Engineer: The target is a bacterial nucleotidyltransferase domain-containing protein: MTMLIQVDEHLATQEITPELLDYIVQKIVREINPQKIILFGSRARGDFRPDSDIDLFIVYDGEEPNRTVLRRLGHLLWGYPFGVDMIVNKPEQVRQNLEGRNPLYLYHIFQDGMVLYERR

The starting design is an 84-residue minibinder: SKKEELKELVEKIKELMRKYGSYDKEDVEEIIKLAKKMKELTAEDILDGMIEVAEKVLDSGNADDNAADILYAMLKIFEEDYLN

How does it sit?

Analyst: Every structure and outcome here is computed, and none is measured in an assay. The binder uses helices 3 and 4. Its I46, M74 and I77 rest against the target's P103, L104 and H108, while K76 forms salt bridges with target D55 and D85. Binder G49, D64 and N66 hydrogen-bond to target N102, Q93 and the V88 backbone, respectively.

Engineer: What does E52S+K76N+D81N do, across those helices?

Analyst: Predicted binding is weaker, so the start remains the running best. Binder E52 and D81 have little target contact to lose, but neutral N76 gives up lysine's salt bridges to target D55 and D85. That is the likeliest cost, though the swaps come together.

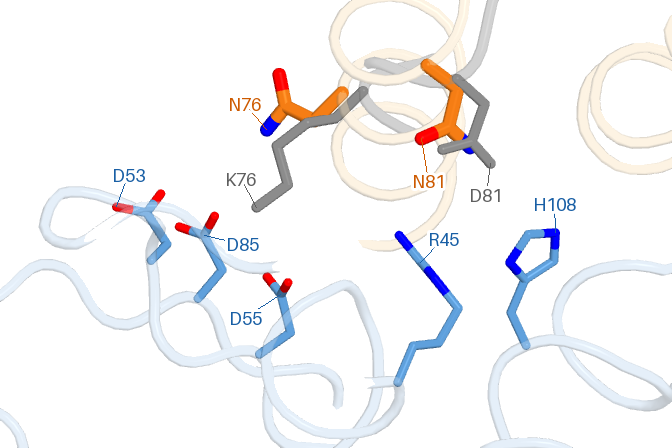
K76N and D81N near target R45, D55, D85 and H108, with old side chains gray, new ones orange and target residues blue. Throughout, dashed lines are the polar contacts of just the one model drawn; the text counts only contacts that most of the models share.

Engineer: And N66H+I70S, in helix 4?

Analyst: This variant is far less likely to bind, by the model, and has no reliable placement. Histidine may fail to reproduce binder N66's bond to the target V88 backbone, while serine removes hydrophobic bulk near target I87 and Y105.

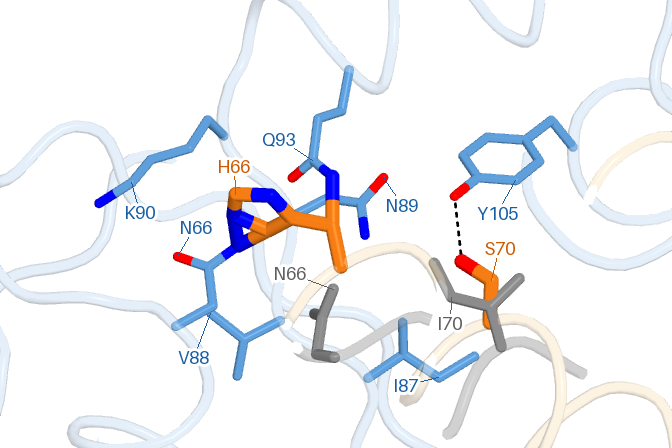
N66H and I70S beside target I87, V88, N89 and Y105.

Engineer: What about D65E+A73F, in the same helix?

Analyst: The modelled interaction gets stronger, making this the running best. Binder D65 only grazes target R67, whereas the longer glutamate forms a salt bridge with it. A73 just brushes target I87, but phenylalanine spreads across F40, D55, D85, M86, I87 and L104, apparently filling vacant space. Either swap could be responsible. Meanwhile, binder N66 switches its bonding to target N89 and Y105, and I46 loosens from P103 and L104.

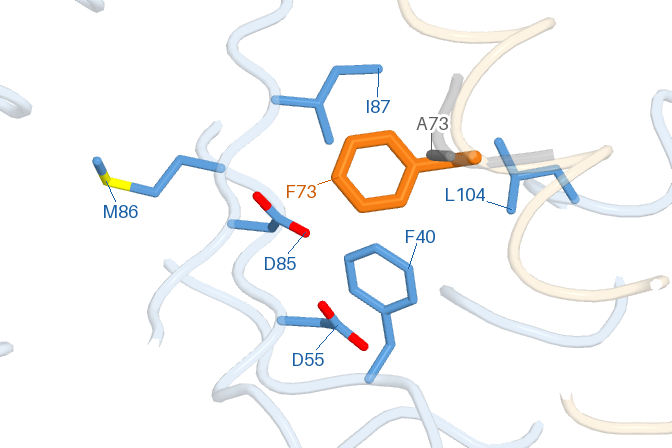
A73F among target F40, D55, D85, M86, I87 and L104.

Engineer: How does K76Y fare on that background?

Analyst: It is predicted to be very harmful, leaving no dependable pose. In the running best, binder K76 pairs with target D53, D55 and D85. A bulky, uncharged ring presumably cannot satisfy that acidic cluster.

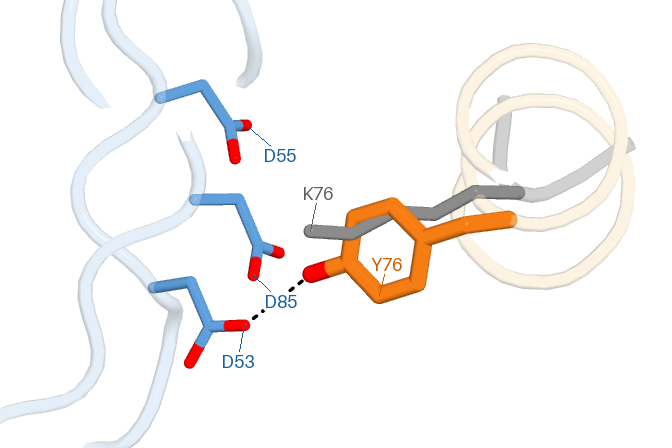
K76Y beside target D53, D55 and D85.

Engineer: Take D45E+E65K, in helices 3 and 4.

Analyst: Predicted binding is much weaker, and the model cannot settle on an arrangement. Binder D45 only skims target P103, so suspicion falls on position 65, where a positive charge replaces target R67's negative partner.

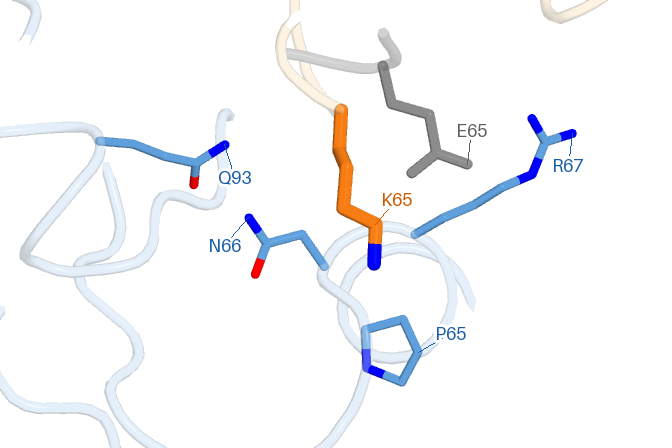
E65K near target N66, R67 and Q93.

Engineer: What happens with N84Q, at the binder's C-terminus?

Analyst: It is predicted to be harmless, with about the same outcome. Neither amide makes lasting contact with the target, and the running best keeps N84.

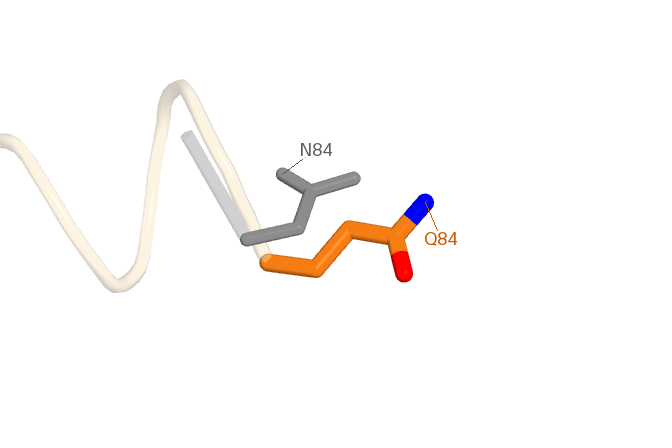
N84Q, with no target residue close enough to draw.

Engineer: And I46L+I77S, in helices 3 and 4?

Analyst: That variant is predicted to bind more weakly. Binder L46 sits more closely against target P103 and H108 than isoleucine does, and S77 still touches H108. However, serine offers less nonpolar surface, and binder N66 trades its bonds to target N89 and Y105 for others. These costs may outweigh the added packing.

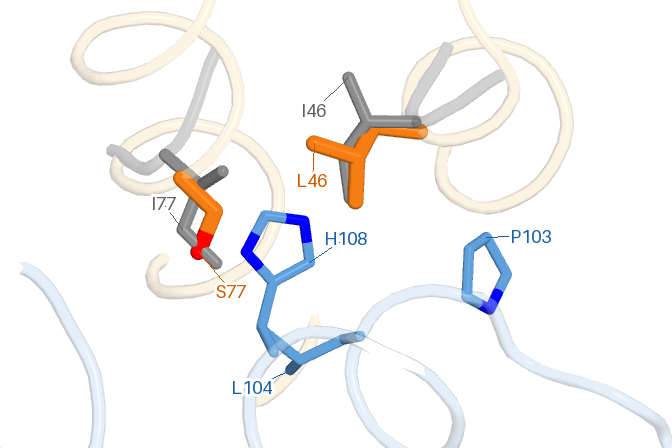
I46L and I77S against target P103, L104 and H108.

Engineer: What comes of E65Q+K76E, both in helix 4?

Analyst: The pair is predicted to be severely harmful, and no trustworthy pose emerges. Glutamine removes the charge that pairs with target R67, while glutamate would bring a negative charge to the target's aspartates. Both seem unfavorable.

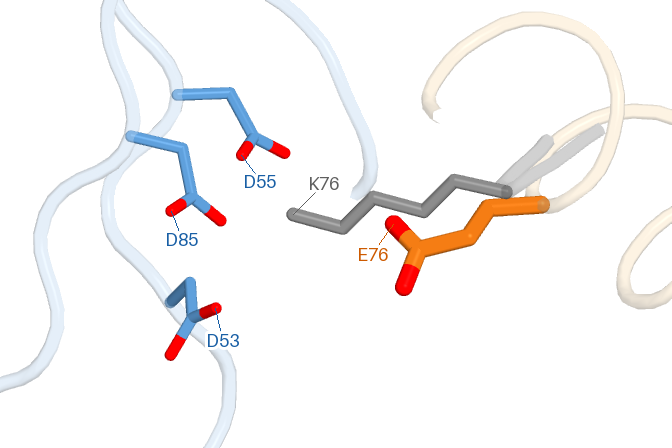
K76E by target D53, D55 and D85.

Engineer: How about Y20E+E65Y+Y72A, spanning a loop and helix 4?

Analyst: Binding is much less likely, by the model, with the placement uncertain. Binder Y20 has no stable target contact here, but the other swaps remove E65's salt bridge to target R67 and Y72's hydrogen bond and packing with D85. The blame cannot be divided.

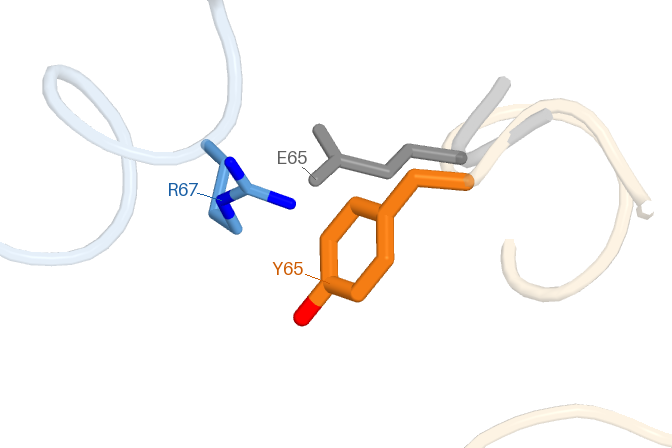
E65Y next to target R67.

Engineer: And E65R+I77F+D81N, along helix 4?

Analyst: The modelled interaction gets far weaker, with no convincing pose. Arginine would face the like charge of target R67, phenylalanine may crowd H108, and asparagine cannot keep binder D81's salt bridge to target R45.

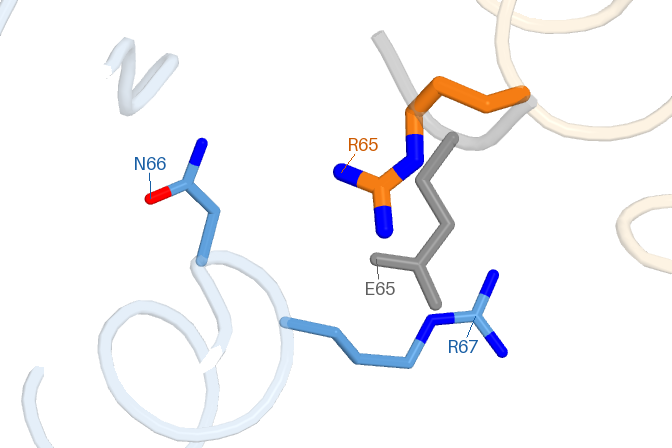
E65R near target N66 and R67, with the variant overlaid on the earlier design's pose.

Engineer: What does D81E do, near that helix's end?

Analyst: It is predicted to be harmful. Glutamate keeps the salt bridge to target R45 and adds packing there, so local contacts don't explain the decline. Farther away, binder N66 loses its bonds to target N89 and Y105, and M74 slips off P103, suggesting a shift in seating.

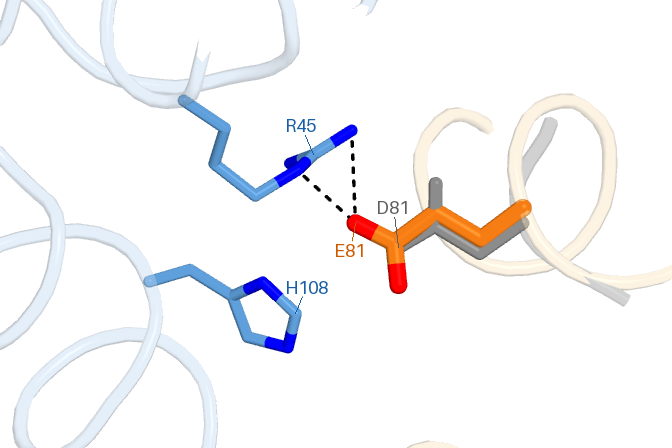
D81E beside target R45 and H108.

Engineer: And E65Y by itself?

Analyst: Predicted binding is far weaker. Tyrosine still lies against target R67 but forms no salt bridge. Binder N66 also loses its bond to target Y105, and D69 leaves I87. This isolated swap suggests that position 65 needs its charge as well as its reach.

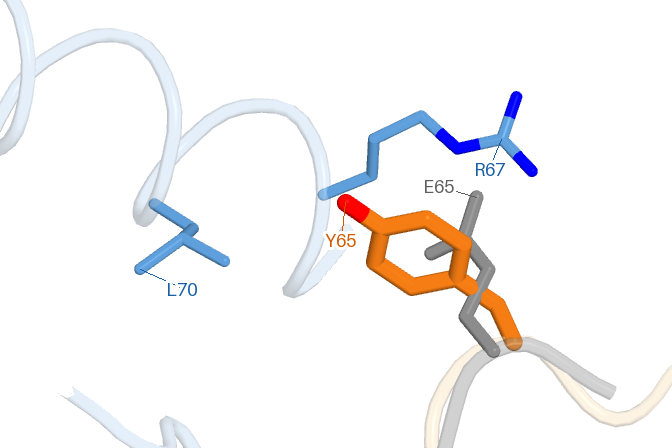
E65Y with target R67 and L70.

Engineer: What about I46F, in helix 3?

Analyst: The variant is predicted to bind more tightly and becomes the running best. Isoleucine only brushes target L104 and H108, while the larger ring nestles against P103 and H108, whose own rings plausibly suit an aromatic neighbor. Binder Y82 also gains packing and a hydrogen bond with H108, although F73 loses contact with target L104.

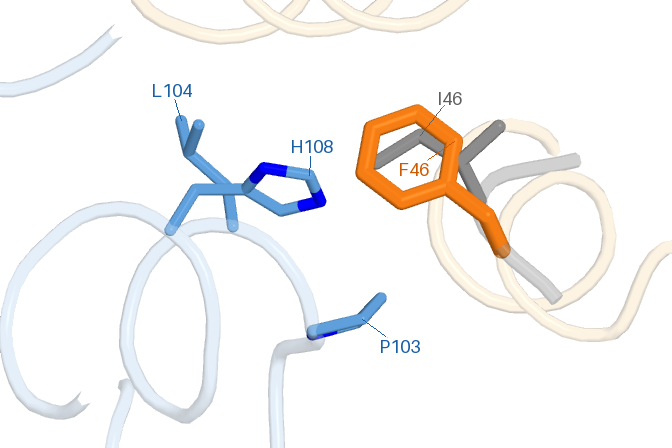
I46F by target P103, L104 and H108.

Engineer: How does V53Y+D69V+Y72F compare, in helices 3 and 4?

Analyst: The modelled interaction gets much weaker. Binder Y53 only grazes target N97 and N102, and F72 loses tyrosine's light contact with D85. V69 gains packing against target I87 but sacrifices aspartate's salt bridge to R67, probably a poor exchange.

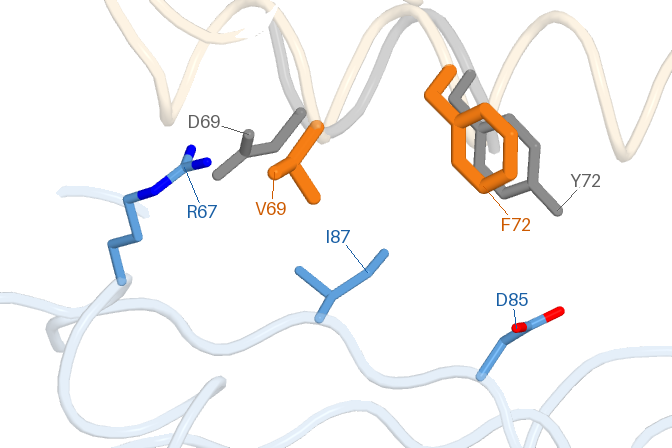
D69V and Y72F near target R67, D85 and I87.

Engineer: And I70E+M74Y, in the middle of helix 4?

Analyst: Binding is less likely, by the model. Both residues keep their packing and add hydrogen bonds, binder E70 to target Y105 and Y74 to N102. Yet binder N66 loses its bonds to target N89 and Y105. That rearrangement, or the cost of burying a charge beside target L104, may outweigh the gains.

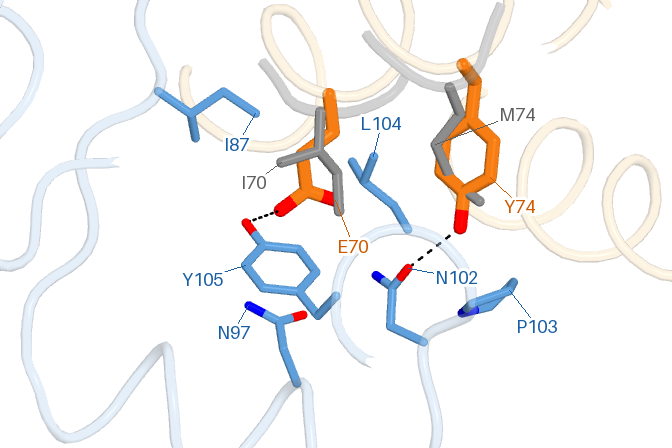
I70E and M74Y around target N102, P103, L104 and Y105.

Engineer: What follows from N66G+Y82H, at opposite ends of that helix?

Analyst: Predicted binding is a great deal weaker. Glycine has no side chain to bond with target N89 and Y105, and it may loosen the helix. Histidine loses binder Y82's hold on target H108. The E65 and D81 salt bridges to target R67 and R45 also disappear, so both ends seem to suffer.

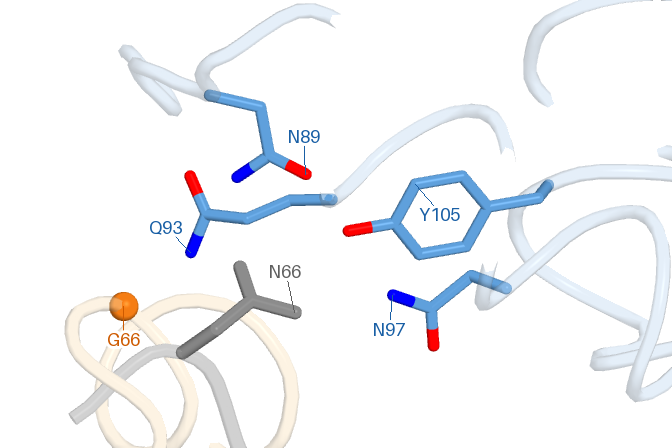
N66G near target N89, Q93 and Y105.

Engineer: And K76R?

Analyst: It is predicted to bind more weakly. Arginine retains the salt bridges to target D53, D55 and D85, so the contacts give no explanation. Lysine's compact charged tip may simply fit the cluster better.

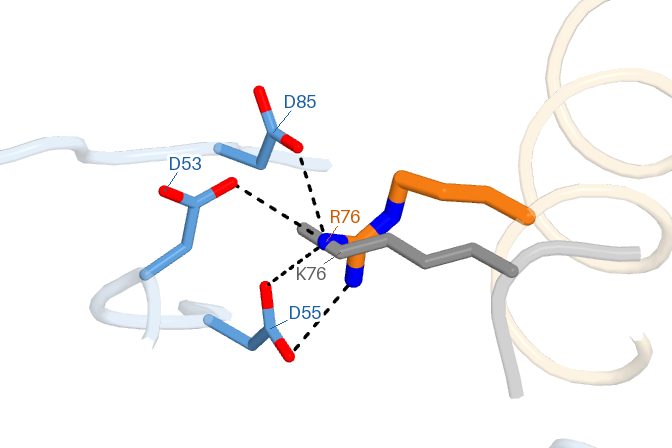
K76R among target D53, D55 and D85.

Engineer: How does I70F+Y72R+E80Q do, all in helix 4?

Analyst: The combination is predicted to be very harmful, and its position on the target is unresolved. Phenylalanine may be too large where binder I70 meets target Y105. R72 might attract target D85, and Q80 would remove a like charge near D55, but any benefit is hidden.

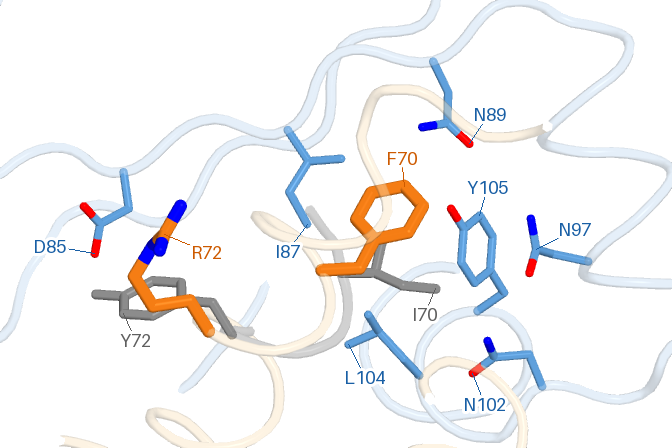
I70F and Y72R near target D85, I87, L104 and Y105.

Engineer: And I70V+I77V+D81G, in that helix too?

Analyst: This is predicted to be helpful and becomes the running best. Binder V70 keeps the contact with target Y105, while V77 stays on H108 and exchanges F40 for L104. G81 abandons aspartate's contacts with target R45 and H108, and binder Y82 also leaves H108. However, a binder loop now engages: K19 pairs with target D85, and Y20 lies against L70 and W78. Smaller side chains may allow this seating, but no swap can be credited alone.

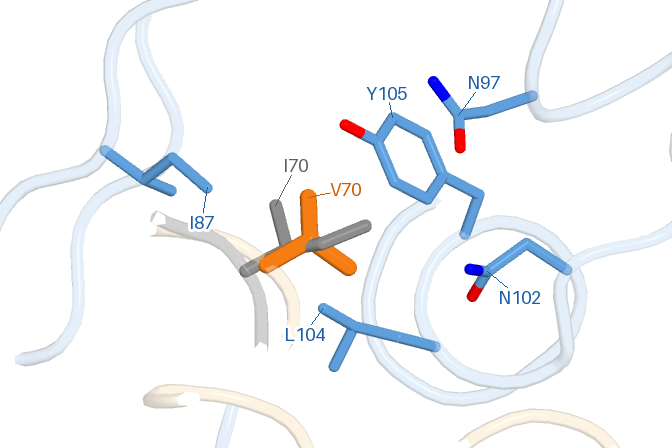
I70V among target I87, L104 and Y105.

Engineer: Which design is best overall?

Analyst: That one, carrying I46F+D65E+I70V+A73F+I77V+D81G. It has a confidently modelled interface and is predicted to bind far more tightly than the start: SKKEELKELVEKIKELMRKYGSYDKEDVEEIIKLAKKMKELTAEDFLDGMIEVAEKVLDSGNADENAADVLYFMLKVFEEGYLN

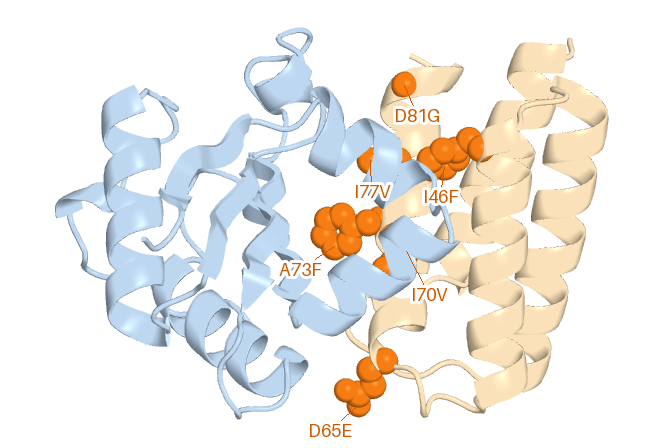
The final complex, with the target pale blue, the binder pale orange and side chains that differ from the start as orange spheres.

Engineer: So what does this target want from a binder?

Analyst: The predictions favor a nonpolar center flanked by matched charges. In the center, binder F46 covers target P103 and H108, F73 lies across F40, M86 and I87, and M74, V70 and V77 meet the stretch from N102 to H108. Modest hydrophobic side chains seem to suit 70 and 77, though neither position is varied alone.

Around that center, the predictions favor lysine at binder 76 for target D53, D55 and D85, acids at 65 and 69 for R67, and asparagine at 66 for N89 and Y105. The loop bearing binder K19 and Y20 extends the interface, while the salt bridge from position 81 appears dispensable in the final combination.

They argue against removing or reversing the charges at 65 and 76, and against polar or bulky residues at 70 and 77. Even swaps that preserve charge, such as K76R and D81E, can weaken predicted binding, and an added contact is no assurance of a better fit overall.